Antibody side chains against a MIP18 family-like protein

This site poses a problem of mixed chemistry. Prolines and aromatic rings lie beside lysines, glutamates and exposed backbone, so a binder has to cover greasy surface without stranding polar groups away from water. The target is a MIP18 family-like domain-containing protein from Bacteroidota, and the binder is an antibody Fv.

Target sequence: MNTIFDLAQRITKVEHPYIKNSLTNLGIVTDIDLEDDLVQLEFVWPFPNIPIREELIASIENVVNDLGFKLSFTERIMTPQEKNEFLVLEKSGWKGKPKA

Starting design: VH: QVQLVQSGAEVKKPGSSVKVSCKASGGSISDFSIGWVRQAPGQGLEWVGSVFPKFGSTNYARKFQGRVTITADKSSNIAYMELTSLRFEDTAVYYCARDDLERREGIIFLWAAAMDVWGQGTTVTVSS VL: QSALTQPPSASGSPGQSVTISCTGTYNDIGLYNSVSWYQQHAGKVPKLMIFEVNKRLSGVPDRFSGSKSGNTASLTVSGLQAEDEADYYCSSYDLDESRLVFGGGTKLTVL

Predicted starting complex, target first:
């Protein structure tokens, strides 16, 4: 039986593929909770219809499934304040194109 | 260097469909997004939609939602735009164009925000 | 149906400077730097000139420059030449709709 502590540690370490920061620090993943074998959380998108939505969801779902849990989530769009904070973090952590 | 070559002109009746192809050479369509822009005679540029082949994601202008389908075949390096239920006002030149991922400075720009390579255009005429 | 407003025309004499405006909202121009400018000569395909507000594509003369202030982006053509006579379109990413939008276009005439 995995603890909520192990779950939270694994989820909070999932990084964005294009930004040097975690999905939780970016504010994209929040409100993580465990009820029985069901992990519940919220995806908060910086804008509608982002092109990598499925990739980001999969990165969390893979971690949750590897720990033997099921994922349930809700989705919303960032408020203007959340969006501004996200854009600052994106700019400072943008990975850009790798050298050669 | 990347080049985009589109299929030939089409004359269609109202209510029918058209499928325009856009073949890339000199680079893989998995490395960029493909946008579709049309221009009616004497009019300005109008975005129709885009596809991001690497992710399989599409994005359509509200005006075309429900009657446009944009796809990409990564193995053949061809993108397609299909427009259904054609109307007289769909008469236009349809362009495909790429936005190179290497110019991106943020996640928001993953959709085609700067189209640096354009196909030659495909004239679609809707006439009875 | 354009979300970005451009003047329908602009003009100048050879050697003058002309500025074309592109006005939108906070979410399509003001918040971040996604404005592009395209030149289209009659009968030709559009050509990208400026991207990310003020970045010039390689091969574009330095007399073309871009800027923005608030919710208005501007393309300035200095040292105007006859070959600059064309239609000019701005575009930006509309964050509210998560979609690309174009301005209505500006016909630049060299007198």
């Amino acid at each position: 039986m995995n603890t909520i502590f192990d779950l939270a540690q694994r989820i909070t370490k999932v990084e964005h593929p294009y930004i040097k920061n975690s999905l939780t620090n970016l504010g994209i993943v929040t409100d993580i909770d465990l009820e029985d074998d069901l992990v519940q959380l919220e995806f908060v998108w910086p804008f509608p219809n982002i092109p990598i939505r499925e990739e980001l969801i999969a990165s969390i779902e893979n971690v949750v499934n590897d720990l033997g849990f099921k994922l349930s989530f809700t989705e919303r769009i960032m408020t203007p304040q959340e969006k501004n904070e996200f854009l600052v973090l994106e700019k400072s952590g943008w990975k850009g194109k790798p050298k050669a | 260097q990347v080049q985009l070559v589109q299929s030939g002109a089409e004359v269609k009746k109202p209510g029918s469909s058209v499928k325009v192809s856009c073949k890339a050479s000199g680079g893989s369509i998995s490395d960029f997004s493909i946008g579709w822009v049309r221009q009616a005679p004497g009019q300005g540029l109008e975005w129709v939609g885009s596809v991001f082949p690497k992710f399989g994601s599409t994005n359509y202008a509200r005006k075309f939602q429900g009657r446009v389908t944009i796809t990409a075949d990564k193995s053949s390096n061809i993108a397609y735009m299909e427009l259904t239920s054609l109307r007289f006002e769909d008469t236009a030149v349809y362009y495909c164009a790429r936005d190179d991922l290497e110019r991106r400075e943020g996640i928001i720009f993953l959709w085609a925000a700067a189209m640096d390579v354009w196909g030659q255009g495909t004239t679609v005429t809707v006439s009875s | 149906q354009s979300a970005l407003t451009q003047p329908p025309s602009a003009s100048g004499s050879p050697g003058q400077s002309v500025t074309i405006s592109c006005t939108g909202t906070y979410n399509d121009i003001g918040l971040y730097n996604s404005v592009s400018w395209y030149q289209q000569h009659a009968g030709k395909v559009p050509k990208l000139m400026i991207f990310e507000v003020n970045k010039r594509l390689s091969g574009v003369p330095d007399r073309f420059s871009g800027s923005k202030s608030g919710n208005t982006a501007s393309l300035t053509v200095s040292g105007l030449q006859a070959e600059d006579e064309a239609d000019y379109y701005c575009s930006s990413y509309d964050l509210d709709e998560s979609r690309l939008v174009f301005g209505g276009g500006t016909k630049l005439t060299v007198l």

All structures and binding effects here come from a computer model, and none is measured. Numbering is sequential along each chain. Antibody residues are marked heavy or light, and unmarked residues belong to the target. Each round is compared with the reference, the best design so far.

Round 1 makes light Y93E in CDR-L3, where the tyrosine grazes target F47. The calculation shows no real preference, and the starting design remains the reference. The glutamate finds no steady partner, suggesting that this ring contributes little.

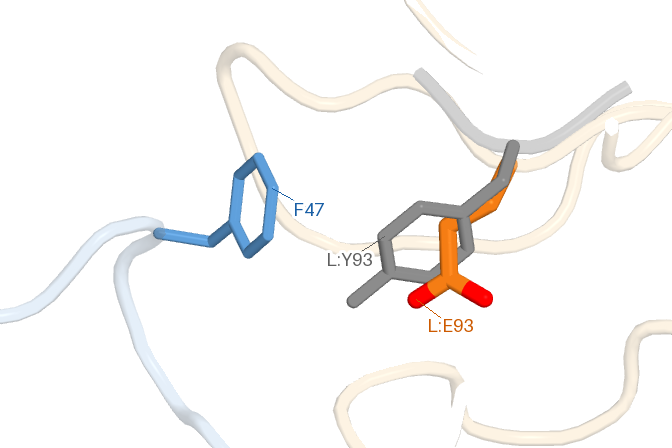
Light Y93E near target F47, with the old side chain gray, the new one orange and the target blue. The close-ups each come from a single predicted structure, whose polar contacts are dashed; the text counts only contacts that most of the models share.

Round 2 combines heavy I107R and light S98A. The CDR-H3 isoleucine lies against F47, I52 and F86, and its backbone hydrogen-bonds to E90. The CDR-L3 serine touches P48 and bonds to its backbone. The pair is strongly disfavored by the calculation and is dropped. No reliable pose emerges. A charge among hydrophobic residues or a lost hydroxyl could each be responsible.

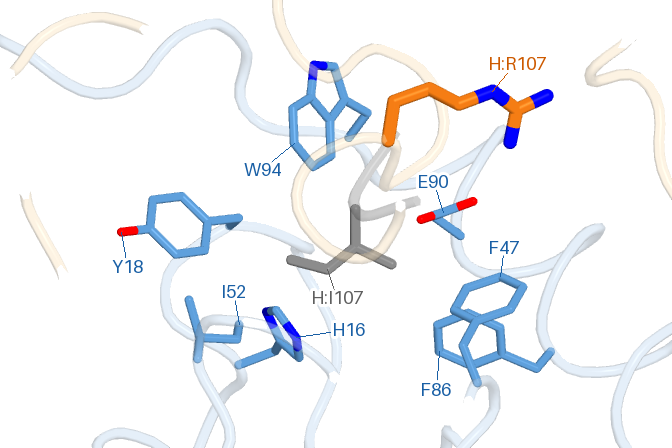
Heavy I107R among target H16, Y18, F47, I52, F86, E90 and W94.

Round 3 makes heavy T58L in CDR-H2, where the backbone hydrogen-bonds to N49. By the model, binding is about equally likely, so the reference stays. Leucine only brushes N49, while light Y32 gains a bond to E90, which may compensate.

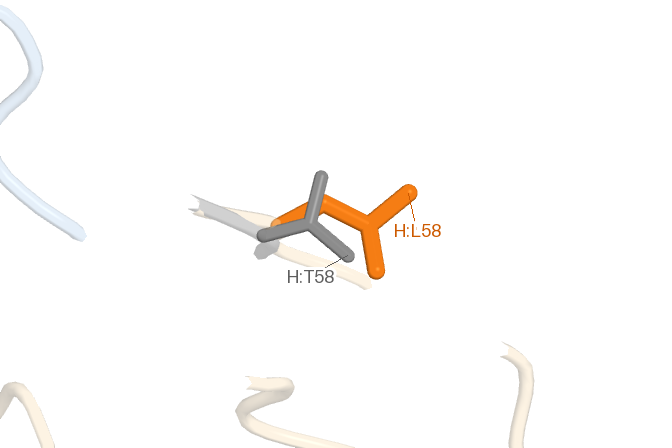
Heavy T58L, with no target residue close enough to draw.

Round 4 makes heavy S57G, removing a CDR-H2 side chain that rests on P51 and hydrogen-bonds to its backbone. The change is computed to be neutral and is not kept. Glycine hardly reaches P51, but new heavy-chain contacts with E55 and K97 may offset the loss.

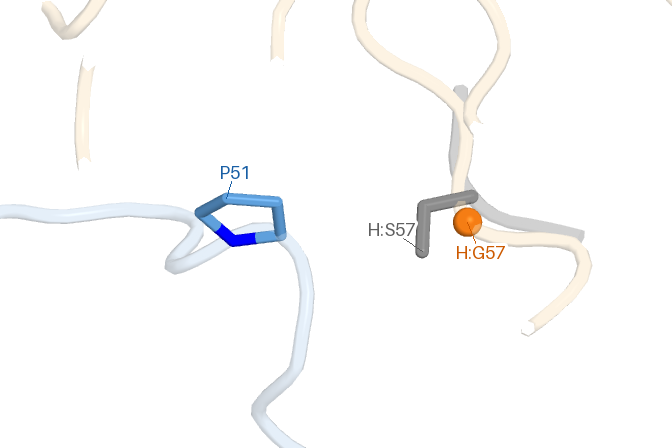
Heavy S57G beside target P51.

Round 5 makes heavy I108F in CDR-H3, where isoleucine contacts F47. The calculation favors neither version, and isoleucine stays. The ring meets Y18, I52 and W94 instead, apparently an even trade of hydrophobic contacts.

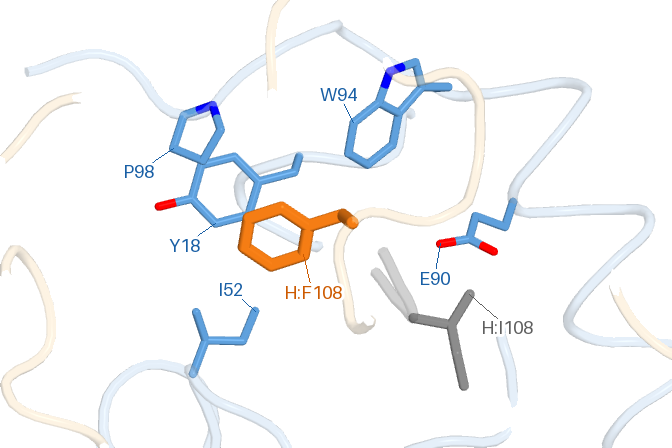
Heavy I108F near target Y18, I52 and W94, with the old binder laid onto the new pose.

Round 6 makes light S98R, replacing the serine bonded to the P48 backbone. This variant is far less likely to bind, by the model, and is set aside. Its placement is uncertain, but arginine is plausibly too long for a spot where a small hydroxyl meets the target loop.

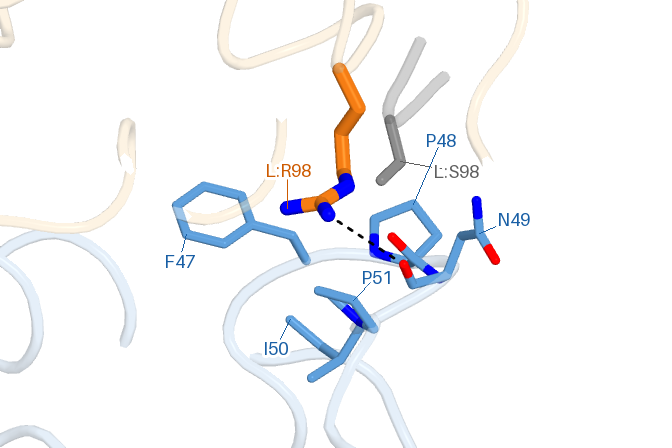
Light S98R beside the target loop from F47 to P51.

Round 7 makes heavy S57W at the serine that contacts P51. The change is computed to be very unfavorable and is discarded. The model offers no dependable pose, though crowding of the loop by the bulky indole is a reasonable guess.

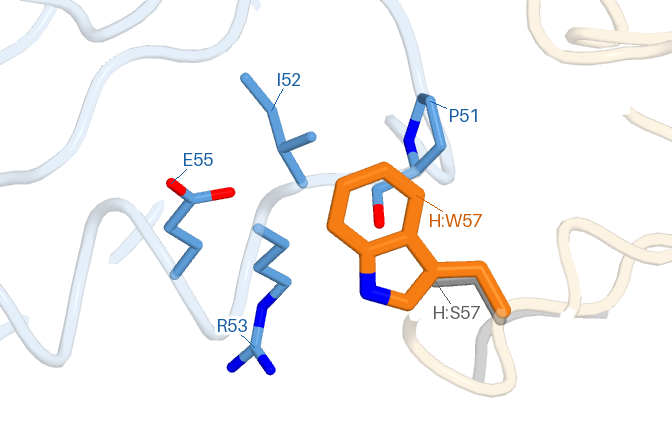
Heavy S57W laid onto the reference pose, near target P51, I52, R53 and E55.

Round 8 makes heavy S57M, putting a flexible chain in place of the same serine on P51. The calculation strongly disfavors this too, so serine remains. Again the pose is unresolved. Since glycine is tolerated, added bulk seems a likelier cause than the missing hydrogen bond.

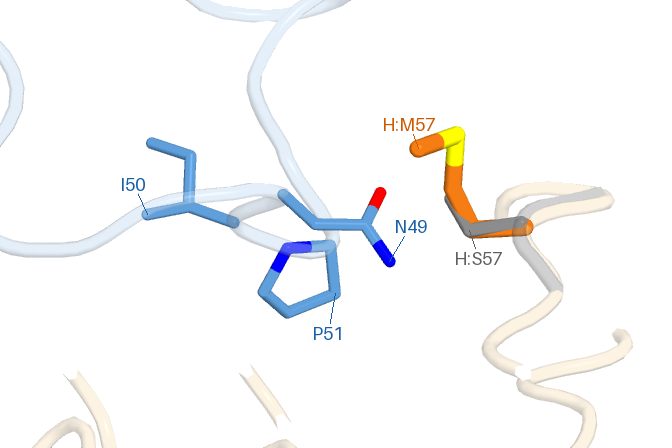
Heavy S57M laid onto the reference pose, near target N49, I50 and P51.

Round 9 pairs heavy S57M with heavy T58Q, at the residues bonded to P51 and N49. The pair is computed to be unfavorable and is not carried forward. The penalty is smaller than for methionine alone, but without a trustworthy pose, any relief from glutamine goes unexplained.

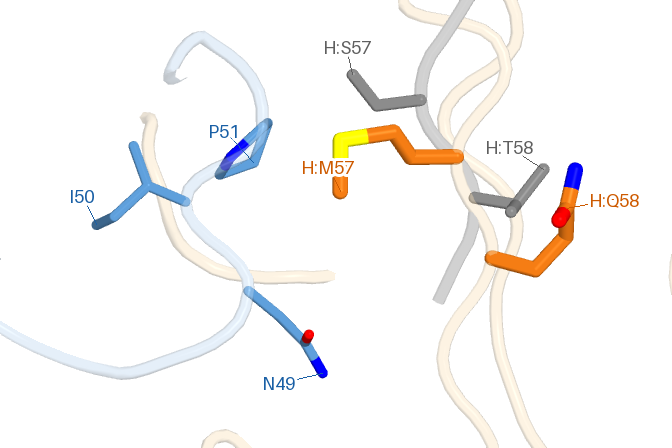
Heavy S57M and heavy T58Q near target N49, I50 and P51.

Round 10 makes heavy S57N, again at the serine against P51. By the model, this design is about as likely to bind as the reference, which stands. Asparagine hydrogen-bonds to E54 instead. The position seems to accept small or compact polar residues.

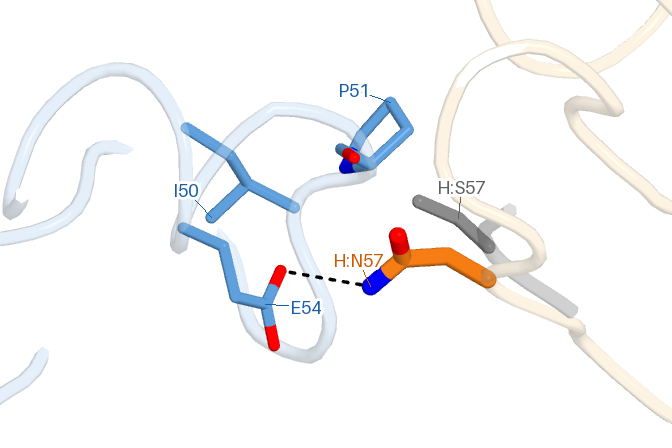
Heavy S57N with target I50, P51 and E54.

Round 11 combines heavy F52L and heavy I107M. The CDR-H2 phenylalanine skims P51, while the isoleucine sits against F47, I52 and F86. The calculation favors the pair, which becomes the reference. Methionine keeps those contacts and the backbone bond to E90, and also reaches H16, P46 and I50. Leucine still only skims P51. Elsewhere, heavy L110 meets Y18 and light Y32 bonds to E90. A flexible, uncharged chain probably fills the hydrophobic patch better, although neither change is tested alone.

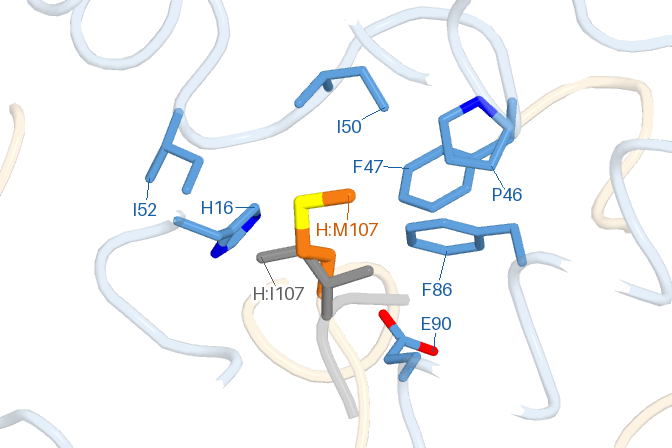
Heavy I107M among target H16, P46, F47, I50, I52, F86 and E90.

Round 12 makes light L31Q in CDR-L1, where leucine leans on L87 of the target helix. The change is computed to be favorable and joins the reference. Glutamine makes only glancing contact with K83 and L87, so the contacts do not explain the gain. An amide may simply suit the lysine's polar surroundings.

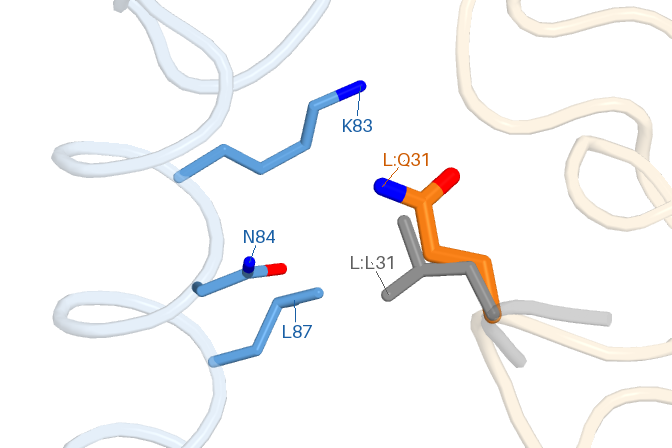
Light L31Q beside target K83, N84 and L87.

Round 13 makes heavy W111L in CDR-H3. The tryptophan covers N49 and P51 and hydrogen-bonds to the N49 backbone. Binding is less likely, by the model, and tryptophan is retained. Leucine still touches P51, but the pose shifts, and heavy T58 and heavy N59 also lose their bonds to N49. The indole, offering both a broad face and a hydrogen-bond donor, probably holds this loop in register.

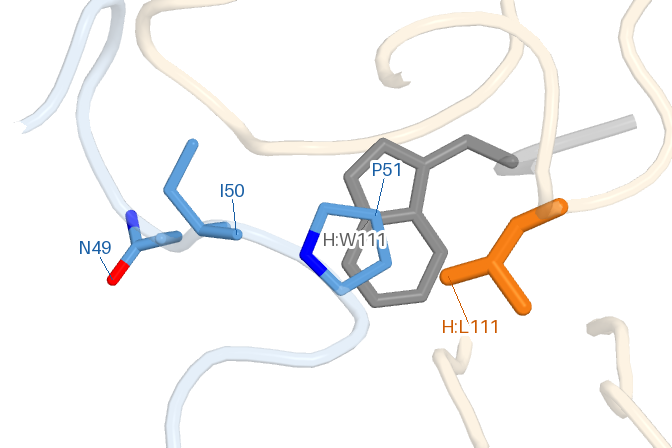
Heavy W111L near target N49, I50 and P51.

Round 14 combines heavy T58I and heavy E102G. The threonine backbone bonds to N49, and the CDR-H3 glutamate lies along K97 in a salt bridge. The calculation strongly disfavors the pair, leaving the reference unchanged. Both new residues nearly lose touch with those partners, and heavy I108 leaves F47. The broken salt bridge is a likely cause, given that leucine is tolerated at heavy 58, but the effects are not separated.

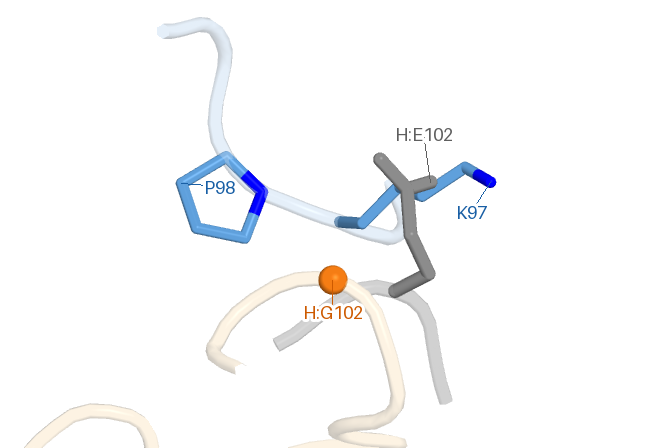
Heavy E102G near target K97 and P98.

Round 15 makes heavy F55G, removing a CDR-H2 ring that rests on I52 and E55. The variant is more likely to bind, by the model, and becomes the reference. Glycine has no steady target contact. The heavy D100 backbone gains a bond to K97, while heavy T58 loses its bond to N49. The loops may settle better without the ring, though the contacts give no clear explanation.

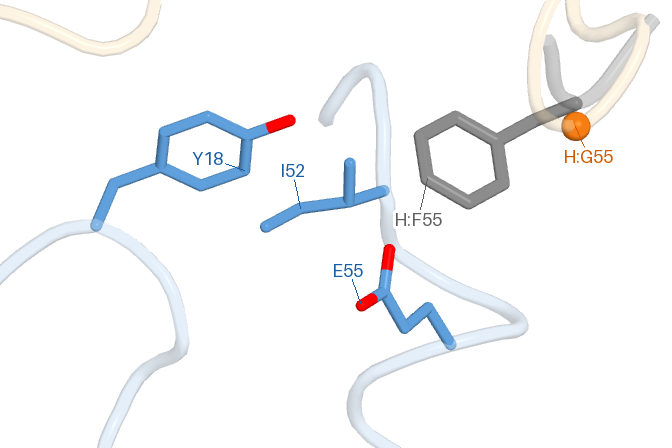
Heavy F55G near target Y18, I52 and E55.

Round 16 combines heavy R103L and heavy E105I in CDR-H3. The arginine has no lasting target contact, while the glutamate forms a salt bridge with K91 and touches W94. Together they are computed to be highly unfavorable, and neither is kept. Leucine finds no partner, isoleucine retains W94 without the salt bridge, and light Q31 loses a bond to K83 present in the reference. The lost charge pair may be the cause, but the arginine could also matter to the loop's shape.

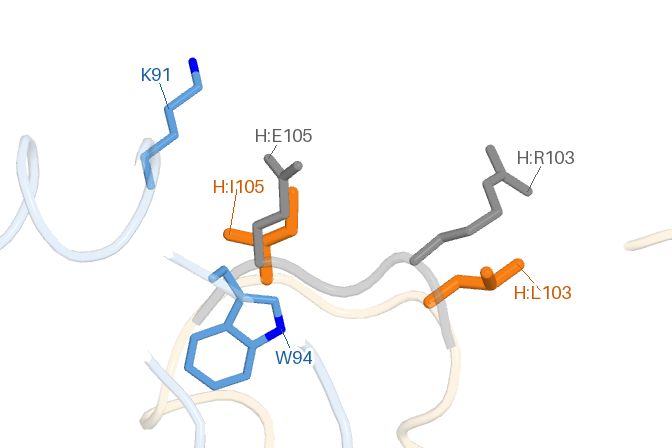
Heavy E105I and heavy R103L with target K91 and W94.

The best design carries heavy F52L, heavy F55G, heavy I107M and light L31Q. By the model, it is far more likely to bind than the starting design, and its interface is predicted with confidence.

Final design: VH: QVQLVQSGAEVKKPGSSVKVSCKASGGSISDFSIGWVRQAPGQGLEWVGSVLPKGGSTNYARKFQGRVTITADKSSNIAYMELTSLRFEDTAVYYCARDDLERREGMIFLWAAAMDVWGQGTTVTVSS VL: QSALTQPPSASGSPGQSVTISCTGTYNDIGQYNSVSWYQQHAGKVPKLMIFEVNKRLSGVPDRFSGSKSGNTASLTVSGLQAEDEADYYCSSYDLDESRLVFGGGTKLTVL

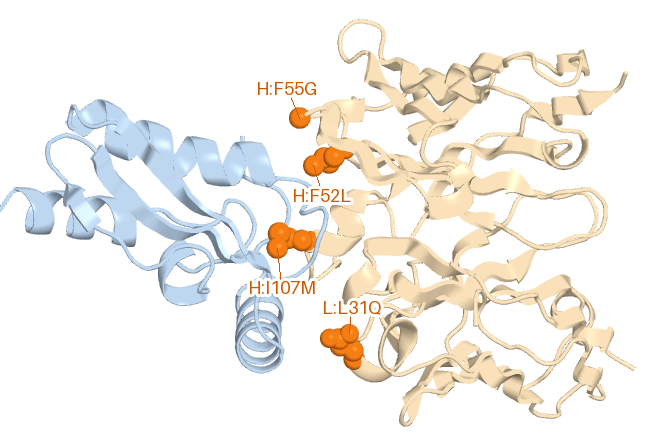
The final complex, with the target pale blue, the binder pale orange and side chains that differ from the start as orange spheres.

For this target, the predictions favor a hydrophobic center with polar edges. Heavy M107, introduced alongside heavy L52, lies against F47, I50, I52 and F86, flanked by nonpolar heavy I108 and heavy L110. The loop from P48 to P51 takes hydrogen bonds from heavy W111, heavy N59, heavy S57 and light S98, with tryptophan preferred over leucine at heavy 111. Acidic side chains meet the lysines: heavy E102 pairs with K97, heavy E105 with K91 and light D96 with K83. The calculation also prefers glutamine at light 31 and glycine at heavy 55 to the original hydrophobic residues. It argues against bulk at heavy 57 and arginine at light 98 and, from paired changes only, against a charge at heavy 107 or removal of the CDR-H3 glutamates.